The starting design is a nanobody of 118 residues directed at SdhE, an FAD assembly factor from Alphaproteobacteria. All structures and all shifts in binding described here are computed, not measured.

Target sequence: MTVIPDSPDVVLRPKQKAVLFRAMRRTMSEVERIMQRFIAQELVHMDDVACDRFSELLNQSDADLWDWLTGIKTPPVSVNREDLHRLERYRRE

Starting nanobody: QVQLVESGGGLVQAGGSLRLSCAASRSMRSFVMIGWYRQAPGKQRELVADIILEESPKYADSVKGRFTIARDNAKNTAYLQMNSLKPEDTAVYYCNAQSLRSLTQELWGQGTQVTVSS

This is the structural model for those sequences.
Amino acid sequence: MTVIPDSPDVVLRPKQKAVLFRAMRRTMSEVERIMQRFIAQELVHMDDVACDRFSELLNQSDADLWDWLTGIKTPPVSVNREDLHRLERYRRE
Amino acid sequence: QVQLVESGGGLVQAGGSLRLSCAASRSMRSFVMIGWYRQAPGKQRELVADIILEESPKYADSVKGRFTIARDNAKNTAYLQMNSLKPEDTAVYYCNAQSLRSLTQELWGQGTQVTVSS
Repeated sequence: MTVIPDSPDVVLRPKQKAVLFRAMRRTMSEVERIMQRFIAQELVHMDDVACDRFSELLNQSDADLWDWLTGIKTPPVSVNREDLHRLERYRRE
Repeated sequence: QVQLVESGGGLVQAGGSLRLSCAASRSMRSFVMIGWYRQAPGKQRELVADIILEESPKYADSVKGRFTIARDNAKNTAYLQMNSLKPEDTAVYYCNAQSLRSLTQELWGQGTQVTVSS
């Protein structure tokens, strides 16, 4: 039997919805799971500035995101390191 | 506690149609994603269609143009309209949902059998 706690109706601002749509539609399973964990914990607390800034990270390919999150490659200077670090915290279960 | 219950499966001839329903025991508005998956004997479960909130449907290539996902939050029900059915659509179909707080812990129904005879 699968048990999920009762949850309130989902009410999100337009910029939060934009983040949700893009974060939930990833091509790599590993990146998808990290995004799901991030969204579950962070999305309802993100103001519009945070949403806009995080959206720049969502524009990156999943292959690039994975390489940066795992340390295989160093992210370019144009990538916000703080947002990447926030996302990296959810790489583990 | 929330449960999903599928219905509408059955036996149908190729070229026919079925409409699957997924009823939620509580408000469906709490789910950010509702989806339909299927599993044929000896195969892995595969995504058929899903929908984020009330918009943004996505379909497996094998069902595009033939299947339509919809959700009716007022009735706490999601639907999969299946047209032009083929024998390869034969499978157990499962409803799946993810709430915002439990995105990594998916809720699954028990499944409904769809059998398409040639």

Residues are numbered sequentially along each chain, not by an antibody scheme. The nanobody's CDR1 follows a loop near the target's N terminus, where R26 forms a salt bridge with target D6 and R29 makes a backbone-to-backbone hydrogen bond with target V10. In CDR2, I52 and L53 cover target L20 and F21 on a helix, while D50 pairs with target R25. In CDR3, L103 rests against target M24, Q36 and I39.

Is L100M, at a CDR3 leucine that only grazes target V10, I39, A40, L43 and V44, predicted to make the nanobody bind better?

No, predicted binding stays about the same, and the starting design remains the incumbent, the best so far. The methionine packs against target V10, as does binder L53, and binder S99 gains a hydrogen bond to target S7. Binder T104 loses its packing on target Q36 and R37, so gains and losses may cancel.

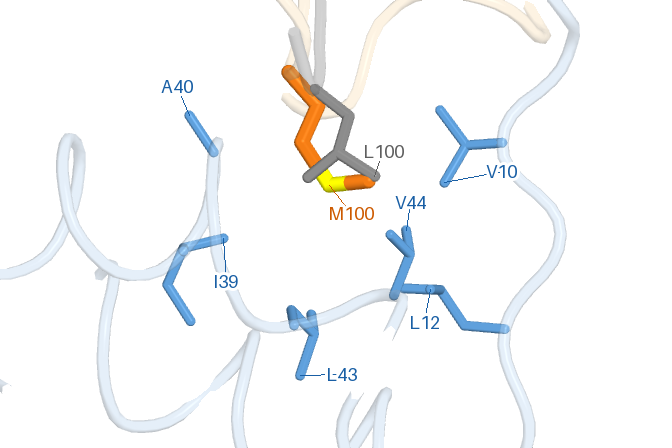
L100M, with the old side chain in gray, the new one in orange, and target residues including V10, I39 and L43 in blue. Dashes in these pictures mark polar contacts in a single prediction; a bond that most other predictions lack is treated as absent in the text.

Does R101K, at a CDR3 arginine that brushes target S7, P8 and A40, improve complementarity at the interface?

No, modelled binding is essentially unchanged, and the change is dropped. The lysine is just as loosely placed beside target P8 and A40. Binder I52 gains contact with target M24, while binder T104 loosens from target Q36 and R37. Trading one long, positive side chain for another probably matters little at this rim.

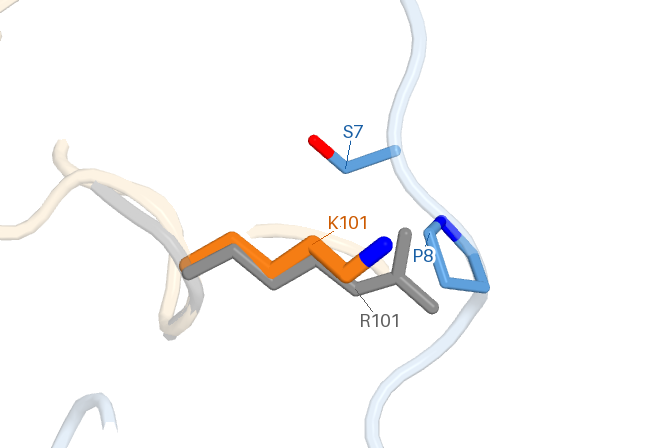
R101K beside target S7 and P8.

What is the impact on predicted binding strength of S56W, at a CDR2 serine that makes a backbone hydrogen bond with target R25?

Predicted binding strength increases, and this mutant becomes the incumbent. The tryptophan keeps the hydrogen bond and lies against target K17 and F21, probably covering nonpolar surface that serine is too small to reach. Binder L100 also settles onto target V10 and I39, although binder L53 gives up target F21 and binder T104 gives up target R37.

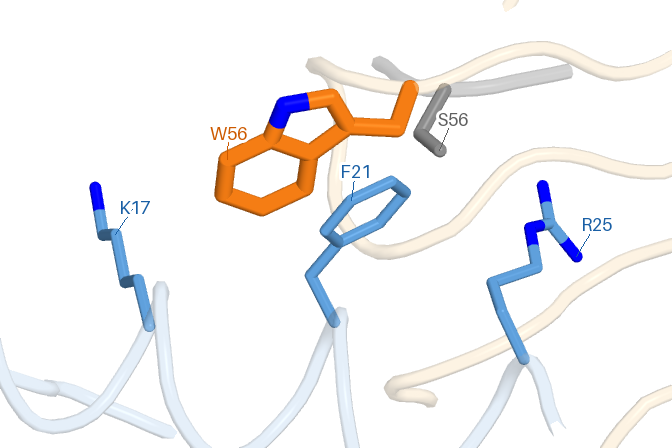
S56W with target K17, F21 and R25.

Is S99K, at a CDR3 serine with no steady target contact, expected to help the nanobody bind?

No, computed binding stays level with the incumbent, which is kept. The longer lysine reaches target S7, but binder L100 stops packing against target I39. The added contact may be too small to give a net gain.

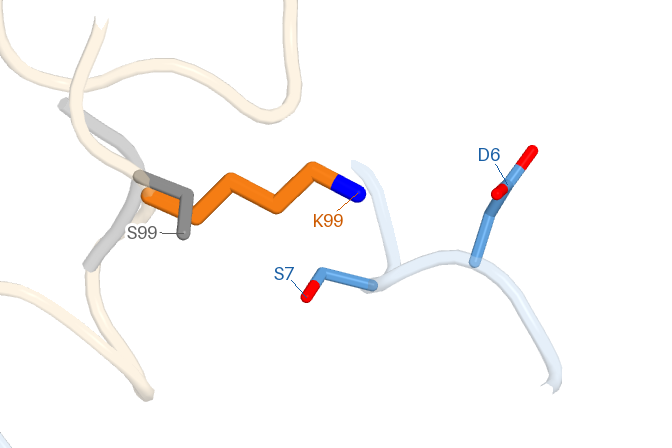
S99K near target D6 and S7.

Does D50S/I52V/P57M/T104H improve the fit? In the incumbent, D50 pairs with target R25, and I52 sits against target L20, F21 and R25. P57 only skims target R25, as T104 does target Q36 and R37.

No, predicted binding worsens greatly, and the incumbent stands. The mutant cannot be placed on the target with confidence, so its contacts are unknown. Losing a salt bridge while shortening a central hydrophobic side chain is a plausible cause, but no single change can be blamed.

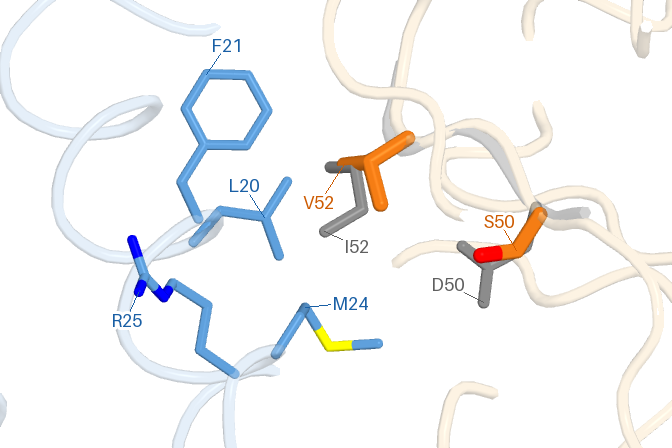
I52V and D50S with target L20, F21, M24 and R25.

How does D50S/I52G/P57L/L100H affect computed binding strength? It alters the same CDR2 residues facing target L20, F21 and R25, together with L100, which leans on target V10 and I39.

Modelled binding strength falls sharply, and the mutant is discarded. No reliable arrangement of the complex emerges. Serine lacks the charge to pair with arginine, glycine has no side chain to pack, and histidine brings a polar ring to a greasy patch. Any of these could contribute.

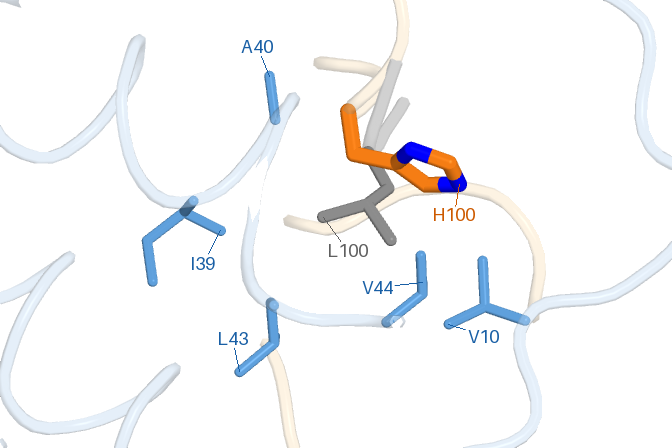
L100H, laid onto the incumbent's pose, among target V10, I39, A40, L43 and V44.

Is I52D/W56E/K58W/L103Y predicted to make a better binder? I52 and W56 together cover target K17, L20, F21 and R25. K58 lies against target R25 despite their like charges, and L103 contacts target M24, Q36 and I39.

No, it is predicted to bind far worse, so the incumbent stays. The mutant's position on the target is uncertain. Acidic side chains are costly to bury against a largely nonpolar helix face, and tyrosine may not fit the leucine's site, though these effects cannot be separated.

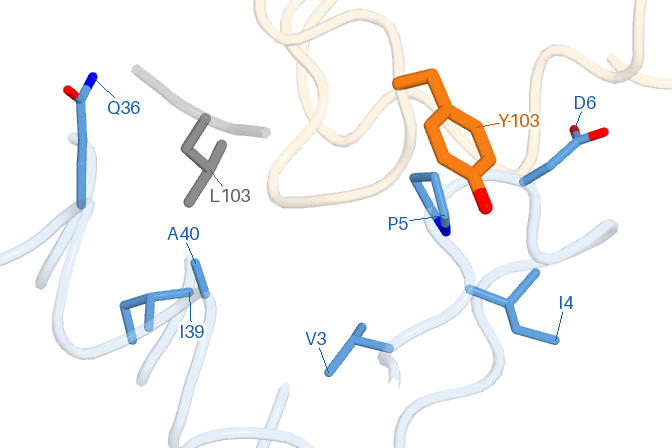
L103Y, laid onto the incumbent's pose, with target residues including I4, Q36 and I39.

Does T104G, at a CDR3 threonine now in only faint contact with target Q36 and R37, improve complementarity?

Yes, predicted binding improves, and the incumbent now carries S56W/T104G. The contacts do not explain the gain: glycine merely grazes target Q36, and binder L100 loses its packing against target I39. Removing a branched side chain may let the loop adopt a more relaxed backbone shape.

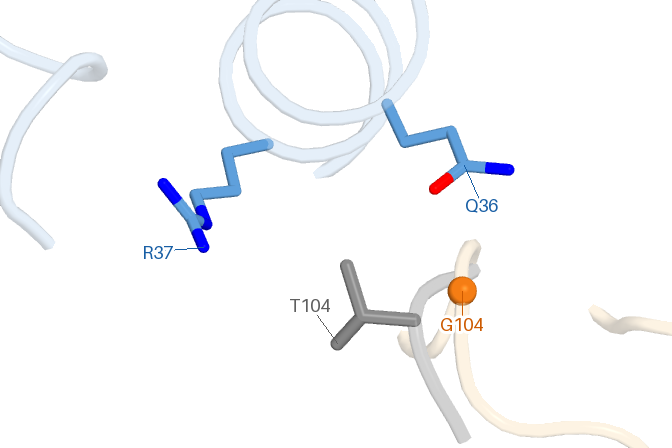
T104G next to target Q36 and R37.

What does R101E, which reverses the charge of a residue lightly touching target P8 and A40, do to modelled binding strength?

Computed binding strength is about the same, and the change is not kept. The glutamate makes only glancing contact with target S7 and A40. Arginine, lysine and glutamate fare alike here, which suggests that the target is largely indifferent to this position's charge.

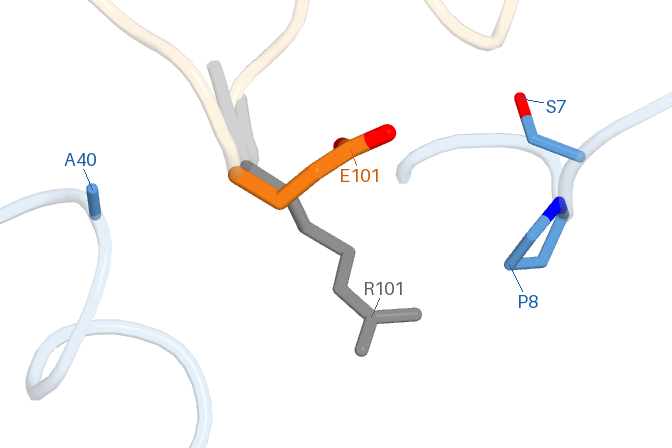
R101E with target S7, P8 and A40.

With R29N/M33D/L53W/S99L, is the nanobody predicted to bind more tightly? R29 rests on target D9 and bonds to the backbone of target V10, while M33 meets target M24. L53 lies against target K17 and L20, and S99 brushes target S7.

No, it is expected to bind far more weakly, and the incumbent holds. With no trustworthy pose, the cause is open. Aspartate puts a charge where two methionines met, and tryptophan may be too bulky for the leucine's place on the helix.

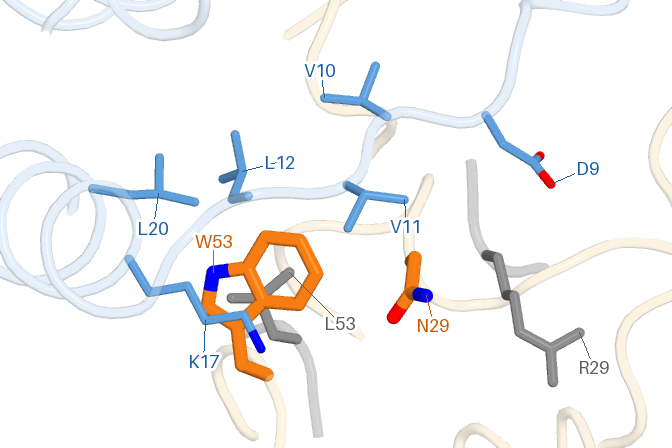
L53W and R29N with target residues including D9, V10, K17 and L20.

Does R29N/R101K/L103Q/G104S give a better match to the target? R29 holds target D9 and V10, and L103 packs against target M24, Q36 and I39. R101 is loosely beside target P8 and A40, as is G104 beside target Q36.

No, modelled binding is much worse, and the mutant is set aside. The nanobody shifts on the target. N29 packs against and hydrogen bonds to target D9, but the backbone bond to target V10 is gone. Q103 only grazes target Q41, K101 skims target S7, and S104 has no steady partner. Binder L100 regains target I39, yet binder S27 and V32 lose target D9 and V10, respectively. Since R101K alone was neutral earlier, the lost leucine packing and loosened CDR1 are likelier causes, perhaps along with the loss of glycine.

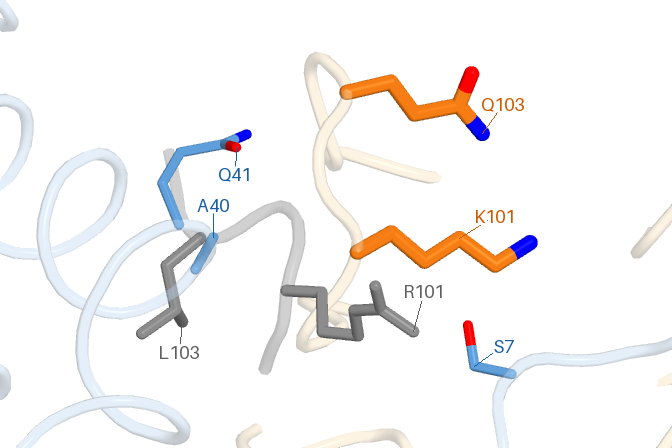
L103Q and R101K, with the old binder laid onto the new pose, near target S7, A40 and Q41.

What is the impact of S99K now that T104G is in place and the serine lightly touches target S7?

Predicted binding strength is again about the same, and the incumbent is retained. The lysine lies along target I4 and S7 and hydrogen bonds to the backbone of target P5. These contacts may only repay the cost of ordering a flexible side chain against a loop.

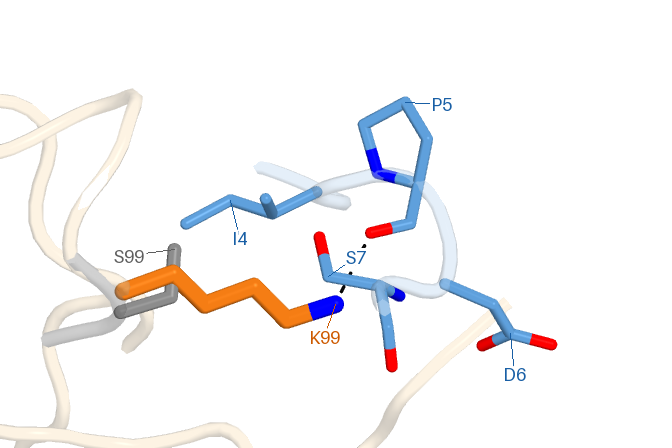
S99K alongside target I4, P5, D6 and S7.

With I52V/L53V/R101N/G104A, is the nanobody expected to bind better? I52 now touches target L20, F21, M24 and R25, and L53 touches target K17 and L20. R101 and G104 keep their faint contacts with target P8, A40 and Q36.

No, computed binding is far worse, and none of the changes is carried forward. The mutant finds no convincing pose. Valine is still hydrophobic, but shortening both neighbours may leave gaps over the helix. The CDR3 changes could also play a part.

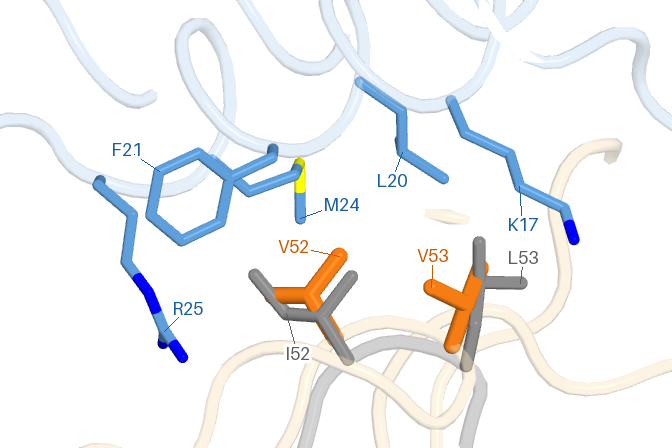
I52V and L53V with target K17, L20, F21, M24 and R25.

Does F31I/W56N/S99K/R101E improve complementarity? F31 in CDR1 has no steady target contact, while W56 covers target K17 and F21 and makes the backbone bond with target R25. S99 grazes target S7, and R101 grazes target P8 and A40.

Yes, predicted binding improves, and this mutant becomes the incumbent. N56 keeps the packing against target F21 and the backbone bond, and adds a further hydrogen bond to target R25. K99 and E101 both hydrogen bond to target S7, while I31 makes no steady contact. Binder L53 and E55 close onto target F21, though binder S27 loses its bond to target D9. The smaller asparagine may leave its neighbours room to pack. S99K and R101E were each neutral alone but could cooperate, so the credit belongs to the set.

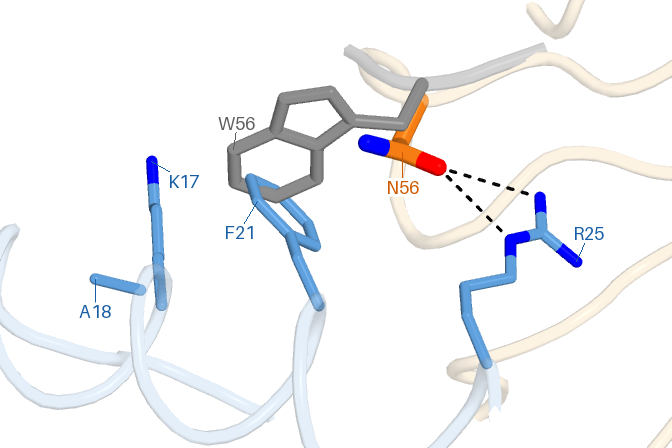
W56N with target K17, A18, F21 and R25.

How does P57I, at a CDR2 proline that scarcely reaches target R25, affect predicted binding strength?

Modelled binding strength is essentially unaffected, and proline stays. Isoleucine touches target R25 just as lightly, although binder L53 gains contact with target V10. The side chain at this position seems to contribute little to the interface.

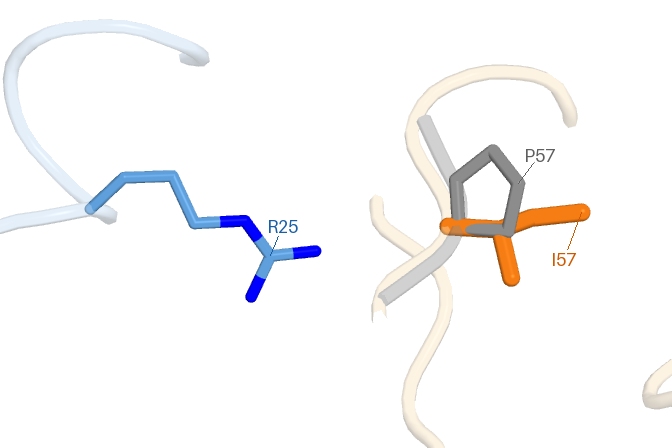
P57I beside target R25.

Is V32I/D50L/L100Y/L103R expected to strengthen binding? V32 now has no steady target contact, and D50 forms the salt bridge with target R25. L100 rests on target V10, and L103 on target M24, Q36 and I39.

No, predicted binding drops steeply, and the incumbent is kept. The complex cannot be modelled with confidence. Leucine cannot replace the salt bridge, tyrosine may crowd its site, and arginine brings charge to a partly nonpolar patch, but their separate effects are unknown.

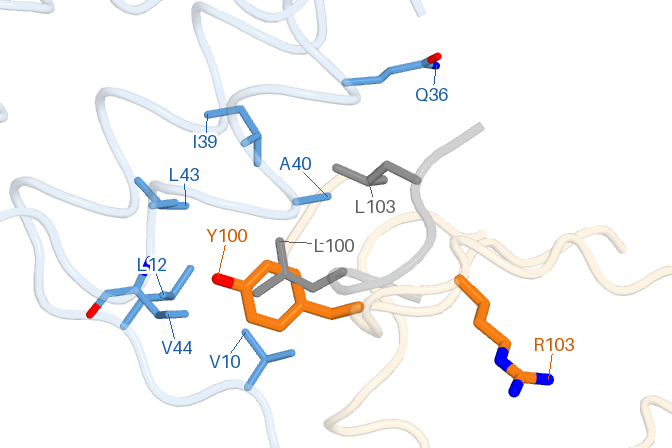
L100Y and L103R, laid onto the incumbent's pose, with target residues including V10, Q36 and I39.

Which design is best overall?

It carries F31I/S56N/S99K/R101E/T104G relative to the start. It is predicted to bind far better than the starting nanobody, and its interface is modelled with confidence.

Final sequence: QVQLVESGGGLVQAGGSLRLSCAASRSMRSIVMIGWYRQAPGKQRELVADIILEENPKYADSVKGRFTIARDNAKNTAYLQMNSLKPEDTAVYYCNAQKLESLGQELWGQGTQVTVSS

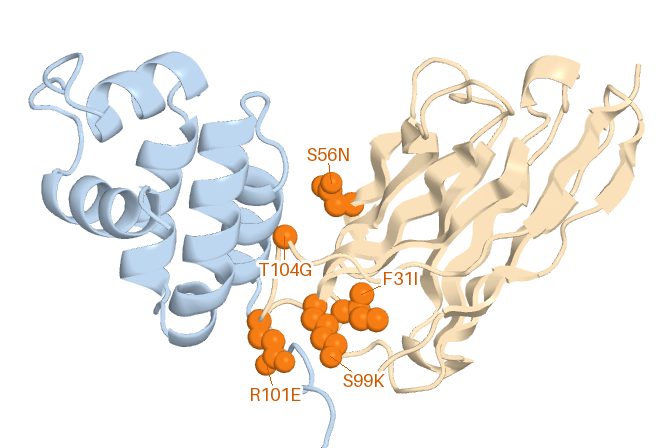
The whole final complex, with the target in pale blue, the binder in pale orange, and side chains that differ from the start as orange spheres.

What does this target want from a binder?

The predictions favor full-sized hydrophobic side chains over the helix face formed by target L20, F21 and M24. Binder M33, I52 and L53 supply them, with L103 bridging to target Q36 and I39 and L100 covering target V10. Polar partners surround this patch: binder D50 pairs with target R25, binder E55 with target K17, and binder R26 with target D6, while binder R29 holds the backbone of target V10.

At binder position 56, they favor a residue that reaches target F21 and keeps the backbone bond with target R25, as tryptophan and asparagine both do. Glycine is preferred to threonine at 104. Binder positions 57, 99 and 101 tolerate the single changes tried, and 100 accepts methionine, but none gains from those changes alone.

The predictions disfavor combinations that shrink binder I52, put polar or charged groups in place of the hydrophobic contacts, or remove the D50 salt bridge. Every large predicted loss involves several changes at once, so these warnings are firmer for the combinations than for any one residue.